# Side-chain replacements in a minibinder against a bacterial SnoaL-like domain-containing protein

The starting design was a 63-residue minibinder modelled against a bacterial SnoaL-like domain-containing protein.

Target sequence: MKCTVVILLGLFLAGCEPAKVDTAAETAAVNAVLDSYMQAVVNEDMEAYSENVAHDAAMVNFGGFGDPISGWAALQDVMEQQNAALSETHIEVRDLDIHVSPDGKLAWATCLWTLTAKMGEDPITLSLRCTWVLEKRADKWVIVHFHKSMAAG

Starting binder sequence: MMVLSKKKKKQLRKILKEKGGELTQAQINVLEFILKNSKDDDSDKPLTEEEILNILKMPFFPI

A model of the two together, with the target as the first chain:
């Protein structure tokens, strides 16, 4: 009898426990978004690209070259220019590593890309170090920032 | 790493030499990066004007 009262009182005094985050499920969901993003880059599919990336005006992204890309409208424009200039894009992904925050609302990921494509008839191979930051918004993961770099030669 | 013919690289060096004052610093940096990090091939086709314009747009590509 005393154990039952202590258990009930302990639950009452501790309040409600927060909802448990399923980190494996969230990691798999983040992985699916990154796969869809990479397939959109390969396929030059701006509809799929748009679905995986935030549309914030204040969003900043760092491409492998050039200046920071401020906002979705600028990112969409430069992705359309890239898609028009490249063909036969392929991405080999290595060392994909995904981290989800304890509350399941923020994630980051890193990997290495070997990206191949053609610009006209000329083959291009880029070795990129990739970082993404993602937020969970309305039960969907979206990329809110990416940073891609190449080693200085 | 990019693959370009010696003829195409010569065209890019000529652009840097003759028109470098008309390029942004980002465009200069990309051209120098391409020239430093490209392999040769044996093609004797030159770059077309469209290909040159696309190379000059590369600083803006998110990749």
């Amino acid at each position: 009898m005393k154990c039952t009262v202590v258990i009930l009182l302990g639950l009452f005094l501790a309040g409600c426990e927060p909802a448990k985050v399923d980190t494996a499920a969230e990691t798999a969901a983040v992985n699916a978004v990154l796969d869809s993003y990479m397939q959109a880059v390969v396929n030059e599919d701006m509809e799929a690209y748009s679905e995986n990336v935030a549309h914030d005006a204040a969003m900043v992204n760092f491409g492998g070259f050039g200046d920071p890309i401020s906002g979705w409208a600028a990112l969409q424009d430069v992705m359309e220019q890239q898609n028009a200039a490249l063909s036969e894009t392929h991405i080999e992904v290595r060392d994909l590593d995904i981290h989800v925050s304890p509350d399941g609302k923020l994630a980051w990921a890193t990997c290495l890309w070997t990206l191949t494509a053609k610009m006209g008839e000329d083959p291009i191979t880029l070795s990129l170090r990739c970082t993404w930051v993602l937020e969970k918004r309305a039960d969907k993961w979206v990329i809110v920032h990416f940073h891609k770099s190449m080693a200085a030669g | 790493m990019m693959v370009l013919s010696k003829k195409k690289k010569k065209q890019l060096r000529k652009i840097l030499k003759e028109k470098g004052g008309e390029l942004t610093q980002a465009q200069i940096n990309v051209l120098e990066f391409i020239l430093k990090n490209s392999k040769d091939d044996d093609s004797d086709k030159p770059l077309t004007e469209e290909e040159i314009l696309n190379i000059l747009k590369m600083p803006f590509f998110p990749i």

The binder's N-terminal loop lay along target strand residues D122 to T125. Helix 2 met target F65 and M150, and helix 3 covered target M119. The C-terminal residues F61, P62 and I63 nestled among side chains from the target's helices and strands.

All structures and binding outcomes described here were computed, and none was measured experimentally. Every replacement was made in the binder, and each mutant was compared with the working design, the best obtained up to that point.

## 1. L47A

The L47A variant was predicted to bind about as strongly as the starting design. Loop residue L47 only grazed target D122, and alanine made no consistent contact. The leucine apparently contributed little, and the working design was unchanged.

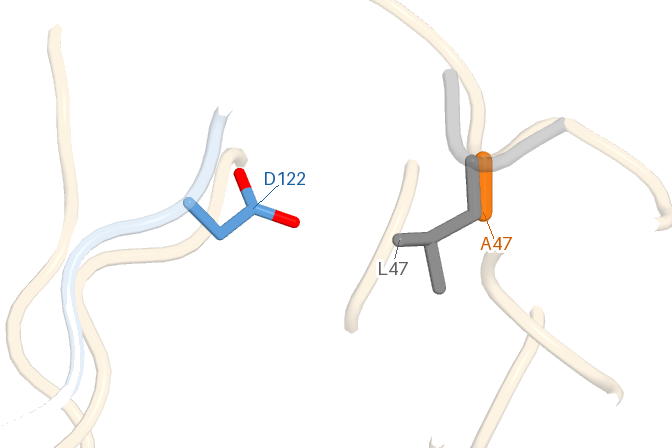
L47A near target D122, with the old side chain in gray, the new one in orange and target residues in blue. Here and below, any dashes link polar atoms that lie close in one sampled model; the text follows the consensus of the predictions, so the two can differ.

## 2. E51Q

Predicted affinity for E51Q showed no real departure from the working design. In helix 3, E51 placed a negative charge near the similarly charged target D122, whereas glutamine hydrogen-bonded to it. Although chemically favorable, this exchange was not enough to be retained.

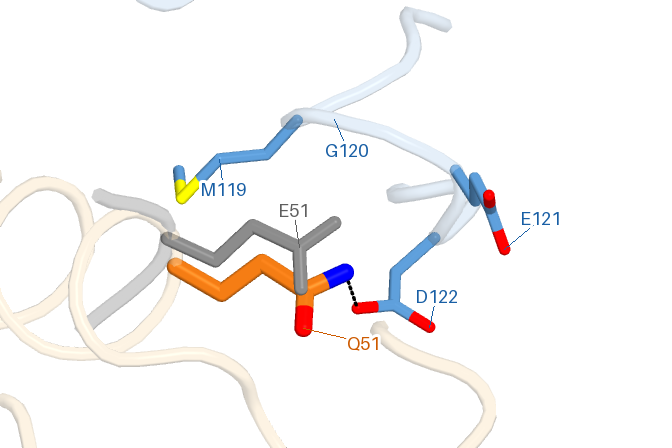
E51Q beside target M119 and D122.

## 3. P59H

P59H produced equivalent predicted binding and was not kept. Both proline and histidine at this helix 3 position formed a backbone hydrogen bond with the backbone of target G66. Such a bond requires no particular side chain, which may explain the tolerance.

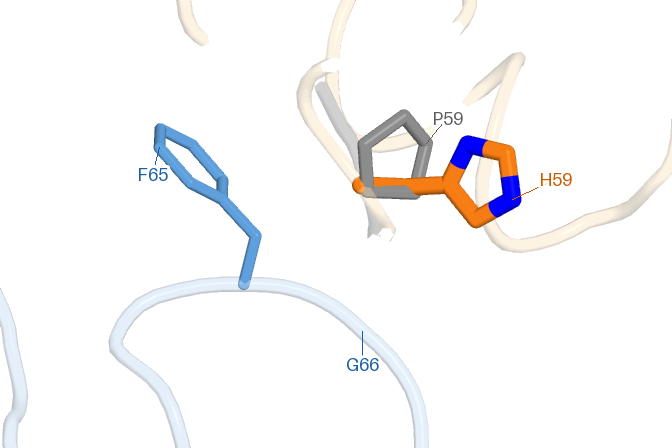
P59H beside target F65 and G66.

## 4. I55Q

The I55Q change was predicted to hurt binding and was discarded. I55, in helix 3, had rested against target M119. The mutant could not be placed reliably, so its contacts were unknown, but a polar amide plausibly made a poorer partner for the nonpolar methionine.

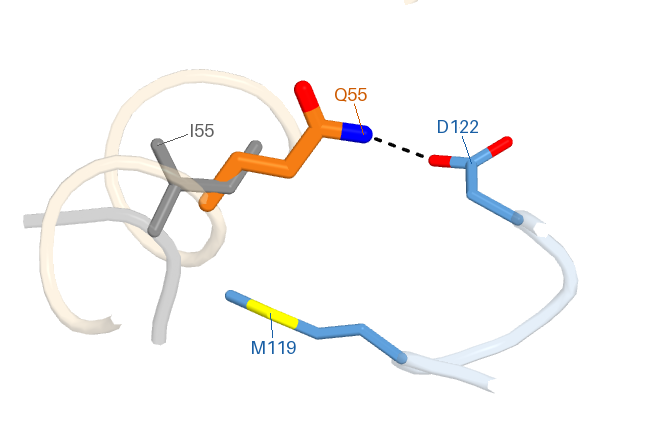
I55Q with target M119 and D122.

## 5. V30L and P59A

The V30L/P59A variant was predicted to bind more strongly, and it became the working design. Leucine in helix 2 maintained valine's contact with target F65, and alanine preserved the backbone bond to target G66. Binder M58 additionally reached target L126, and binder F61 reached target L86. Slightly different seating may have improved nonpolar packing, but neither replacement could be credited alone.

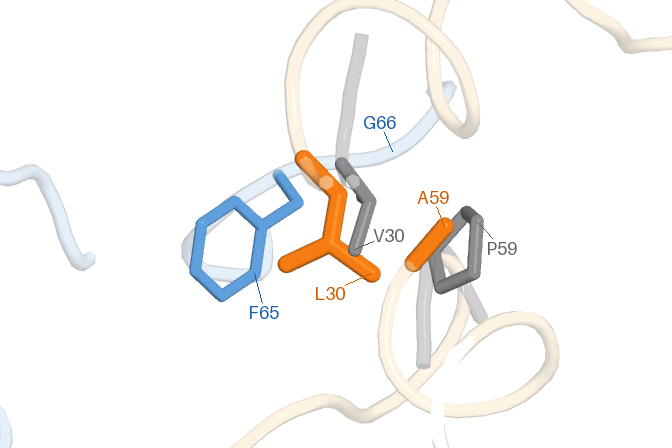
V30L and P59A beside target F65 and G66.

## 6. L30F

Computed affinity for L30F remained level with the working design, so leucine stayed. Phenylalanine contacted target F65 just as leucine had, while a salt bridge between binder K45 and target E121 disappeared. Pairing aromatic rings offered no evident advantage.

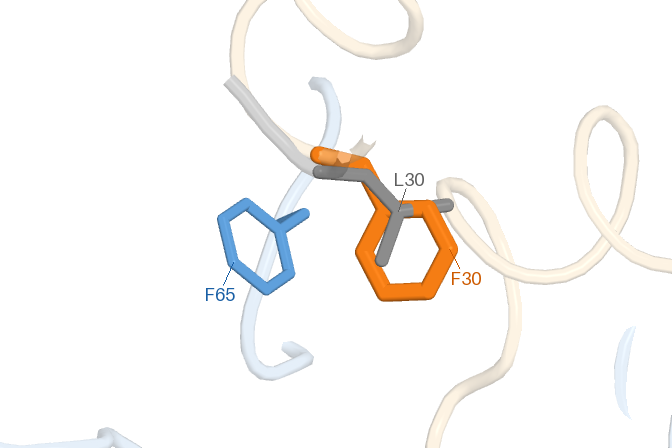
L30F against target F65.

## 7. A59K and I63V

Together, A59K and I63V produced far looser predicted binding and were discarded. A59 had bonded to the backbone of target G66. The terminal I63 had touched target L126 and L128 while its backbone hydrogen-bonded to target Q82 and K148. No dependable binding arrangement emerged for the mutant. Shortening the isoleucine, adding a long charged lysine, or both could have been responsible.

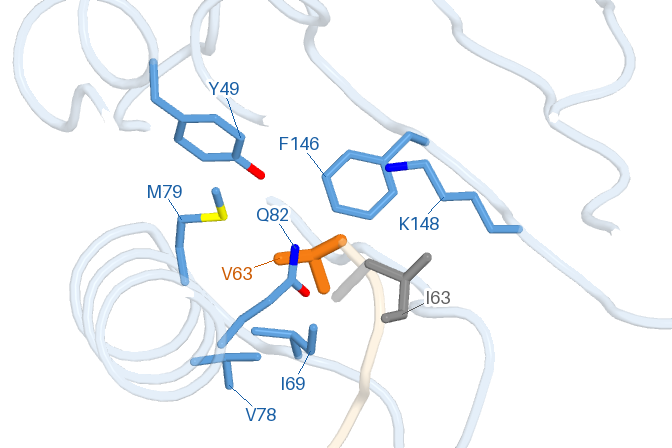
I63V among target residues including M79, Q82, F146 and K148.

## 8. V3P and F33Y

The combined V3P and F33Y change was neutral for predicted binding and was not adopted. In the N-terminal loop, proline still touched target P123 but lost valine's backbone hydrogen bond to it, consistent with proline lacking an amide hydrogen. Tyrosine in helix 2 preserved phenylalanine's contacts with target F65 and M150.

Binder M1 and A26 gained contacts with target L126 and G66, respectively. Meanwhile, binder I55 left target M119, and the salt bridges from binder K8 and K45 to target D122 and E121 were lost. These shifts may have offset one another.

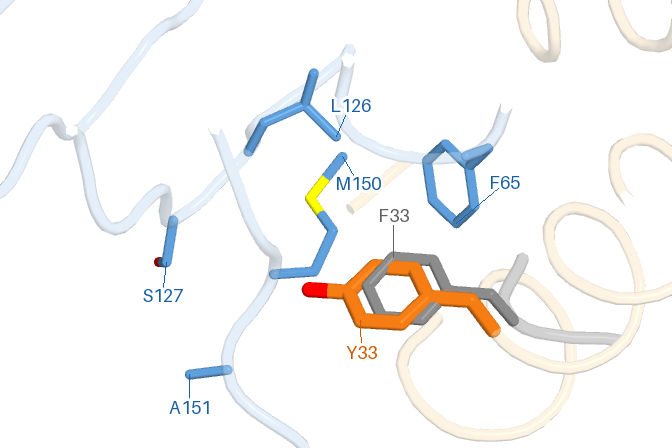
F33Y near target F65 and M150.

## 9. K36A

The K36A variant was expected to bind as strongly as the working design, which was retained. K36 in helix 2 only brushed target G153, and alanine had no lasting contact, suggesting that this lysine mattered little.

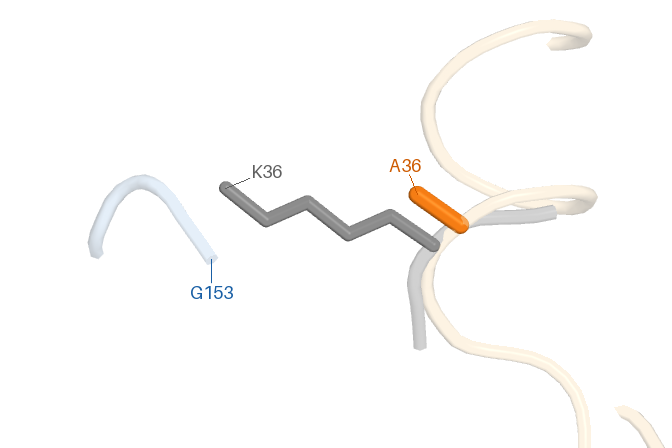
K36A near target G153.

## 10. M1I

Predicted affinity for M1I was essentially unchanged, and methionine stayed. Either residue paired its backbone with that of target T125, so the hydrogen bond at this strand did not appear to depend on the methionine side chain.

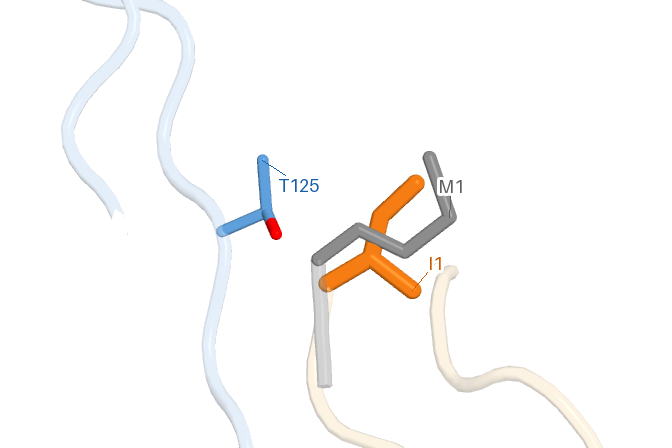
M1I alongside target T125.

## 11. F60T

F60T gave comparable predicted binding and was not carried forward. F60 in helix 3 made only glancing contact with target V78, and threonine was similarly peripheral to target V78 and Q81. The large ring evidently did little at the interface.

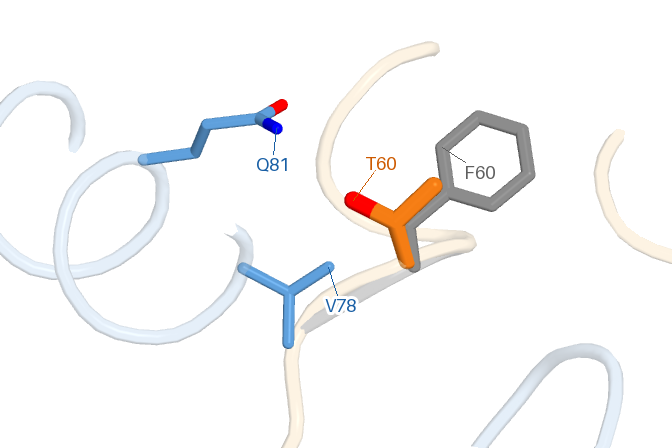
F60T near target V78 and Q81.

## 12. E51I

The E51I change was predicted to help binding and entered the working design. Isoleucine removed the negative charge near target D122 and settled against target M119. Binder M1 gained contact with target L126 as binder M58 lost it, and the salt bridge from binder K45 to target E121 disappeared. Since E51Q had removed the same charge without benefit, albeit in an earlier background, nonpolar contact with the methionine was the likelier source of improvement.

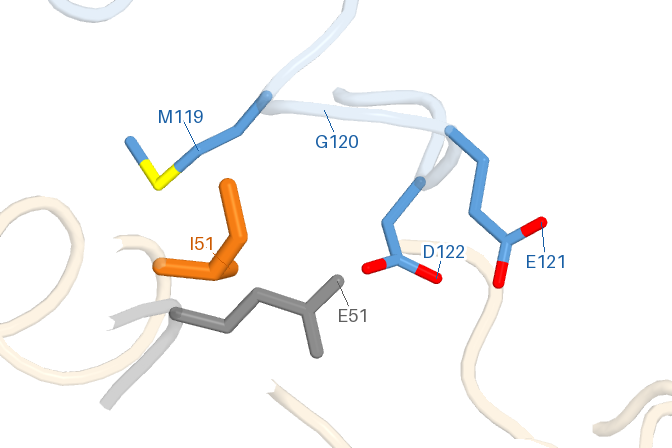
E51I beside target M119 and D122.

## 13. P62Q

The P62Q variant was predicted to bind far less strongly and was dropped. In the C-terminal loop, P62 had occupied a largely nonpolar pocket formed by target I69, L75, V78, M79, Q82 and F146. Glutamine still touched M79 and F146 and hydrogen-bonded to target Y37, K148 and, through its backbone, Q82. However, it no longer contacted target I69, L75 or V78.

Binder I63 gained packing against target Q82, while binder L4 and K8 lost theirs against target D122. The new hydrogen bonds apparently could not compensate for losing a compact, rigid ring suited to the pocket.

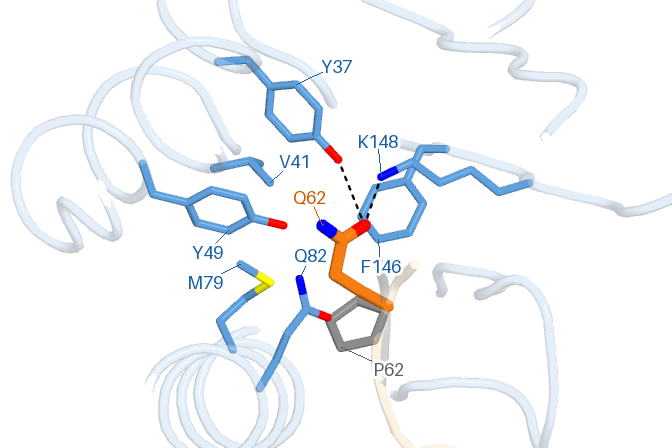
P62Q among target Y37, M79, Q82, F146 and K148.

## 14. L47M and A59W

Predicted affinity for L47M with A59W fell steeply, and neither was kept. Methionine, like leucine, only skimmed target D122. Tryptophan retained the backbone bond to target G66 and also pressed against that residue.

Binder I51 and M58 picked up target G120 and F65, respectively, but binder M1, L4 and I55 lost their respective contacts with target L126, D122 and M119. The bulky indole may have shifted the binder, although the smaller histidine ring had been tolerated and a contribution from L47M could not be excluded.

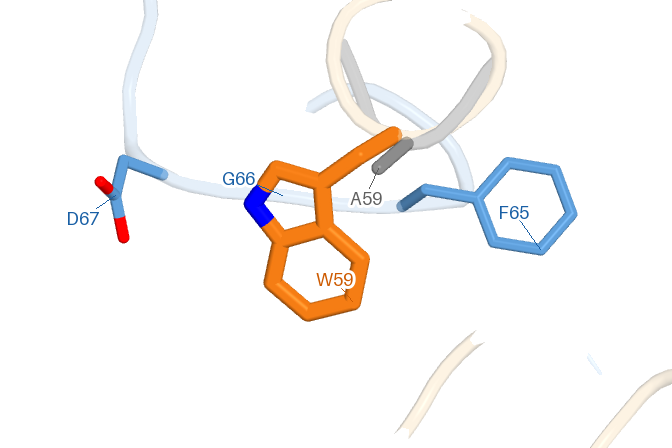
A59W beside target F65, G66 and D67.

## 15. L47F

L47F produced tighter predicted binding and joined the working design. Phenylalanine made firm contact with target D122, which leucine had only grazed, and binder M58 gained target I124. This came despite binder V3 losing its backbone bond and packing with target P123, and binder L4 leaving target D122. The broad ring may have filled space that alanine, leucine and methionine did not, though an aspartate is not an obvious aromatic partner.

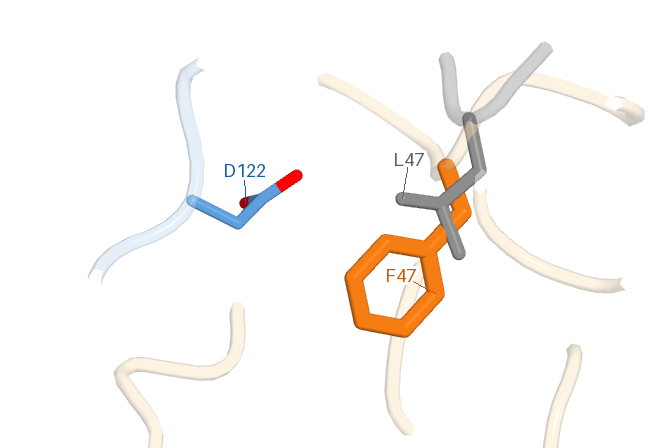
L47F against target D122.

## 16. L30F

In the updated background, the L30F change was predicted to hurt binding, so leucine remained. Position 30 still contacted target F65, but binder F47 lost its packing against target D122. A previously neutral replacement thus seemed to disturb a contact acquired since, although the contacts did not reveal how.

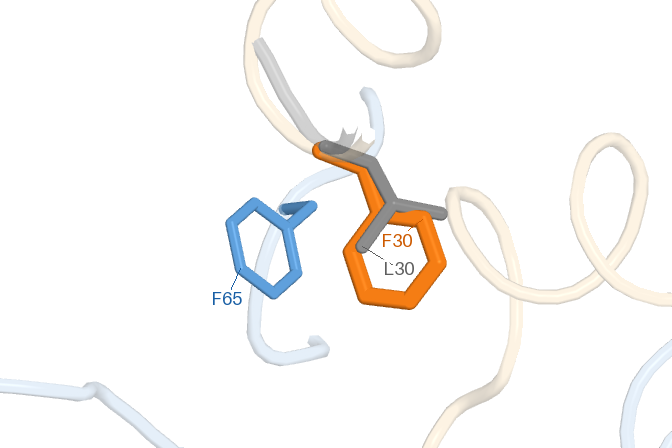
L30F with target F65.

## Final design and target preferences

The best design overall came from mutant 15 and carried V30L, L47F, E51I and P59A. It was predicted to bind far better than the start, with a confidently modelled interface.

Final binder sequence: MMVLSKKKKKQLRKILKEKGGELTQAQINLLEFILKNSKDDDSDKPFTEEIILNILKMAFFPI

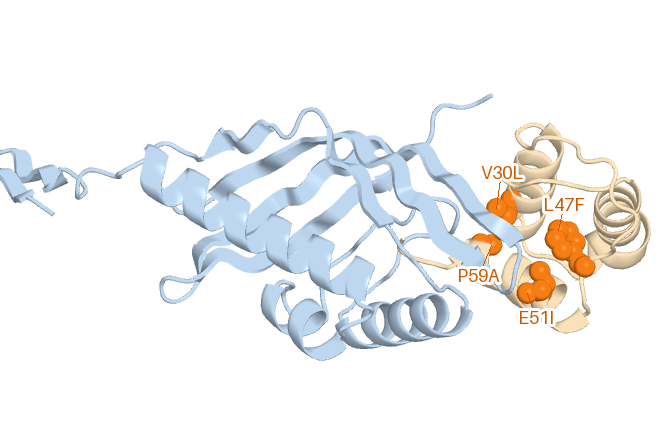
The final complex, with the target in pale blue, the binder in pale orange and side chains differing from the start as orange spheres.

The predictions favored a largely nonpolar interface supported by backbone hydrogen bonds. At the binder's C terminus, they favored proline at 62 in the pocket around target M79 and F146. Flanking it, F61 met target Q81, Q82, A85 and L86, and I63 met target L126 and L128, although neither was varied alone.

Around target M119, the predictions favored isoleucine at binder positions 51 and 55, even though I55 showed no direct contact in the final model. Binder N54 and M58 also covered this methionine. Leucine at 30 and an aromatic ring at 33 suited target F65, while phenylalanine at 47 and the K8 salt bridge engaged target D122. Binder positions 1 and 59 supplied backbone bonds to target T125 and G66, and positions 36 and 60 tolerated smaller residues.

The predictions argued against glutamine at 55 or 62, and against phenylalanine at 30 alongside F47. Lysine or tryptophan at 59 and valine at 63 also warranted caution, though each was tested only as part of a pair.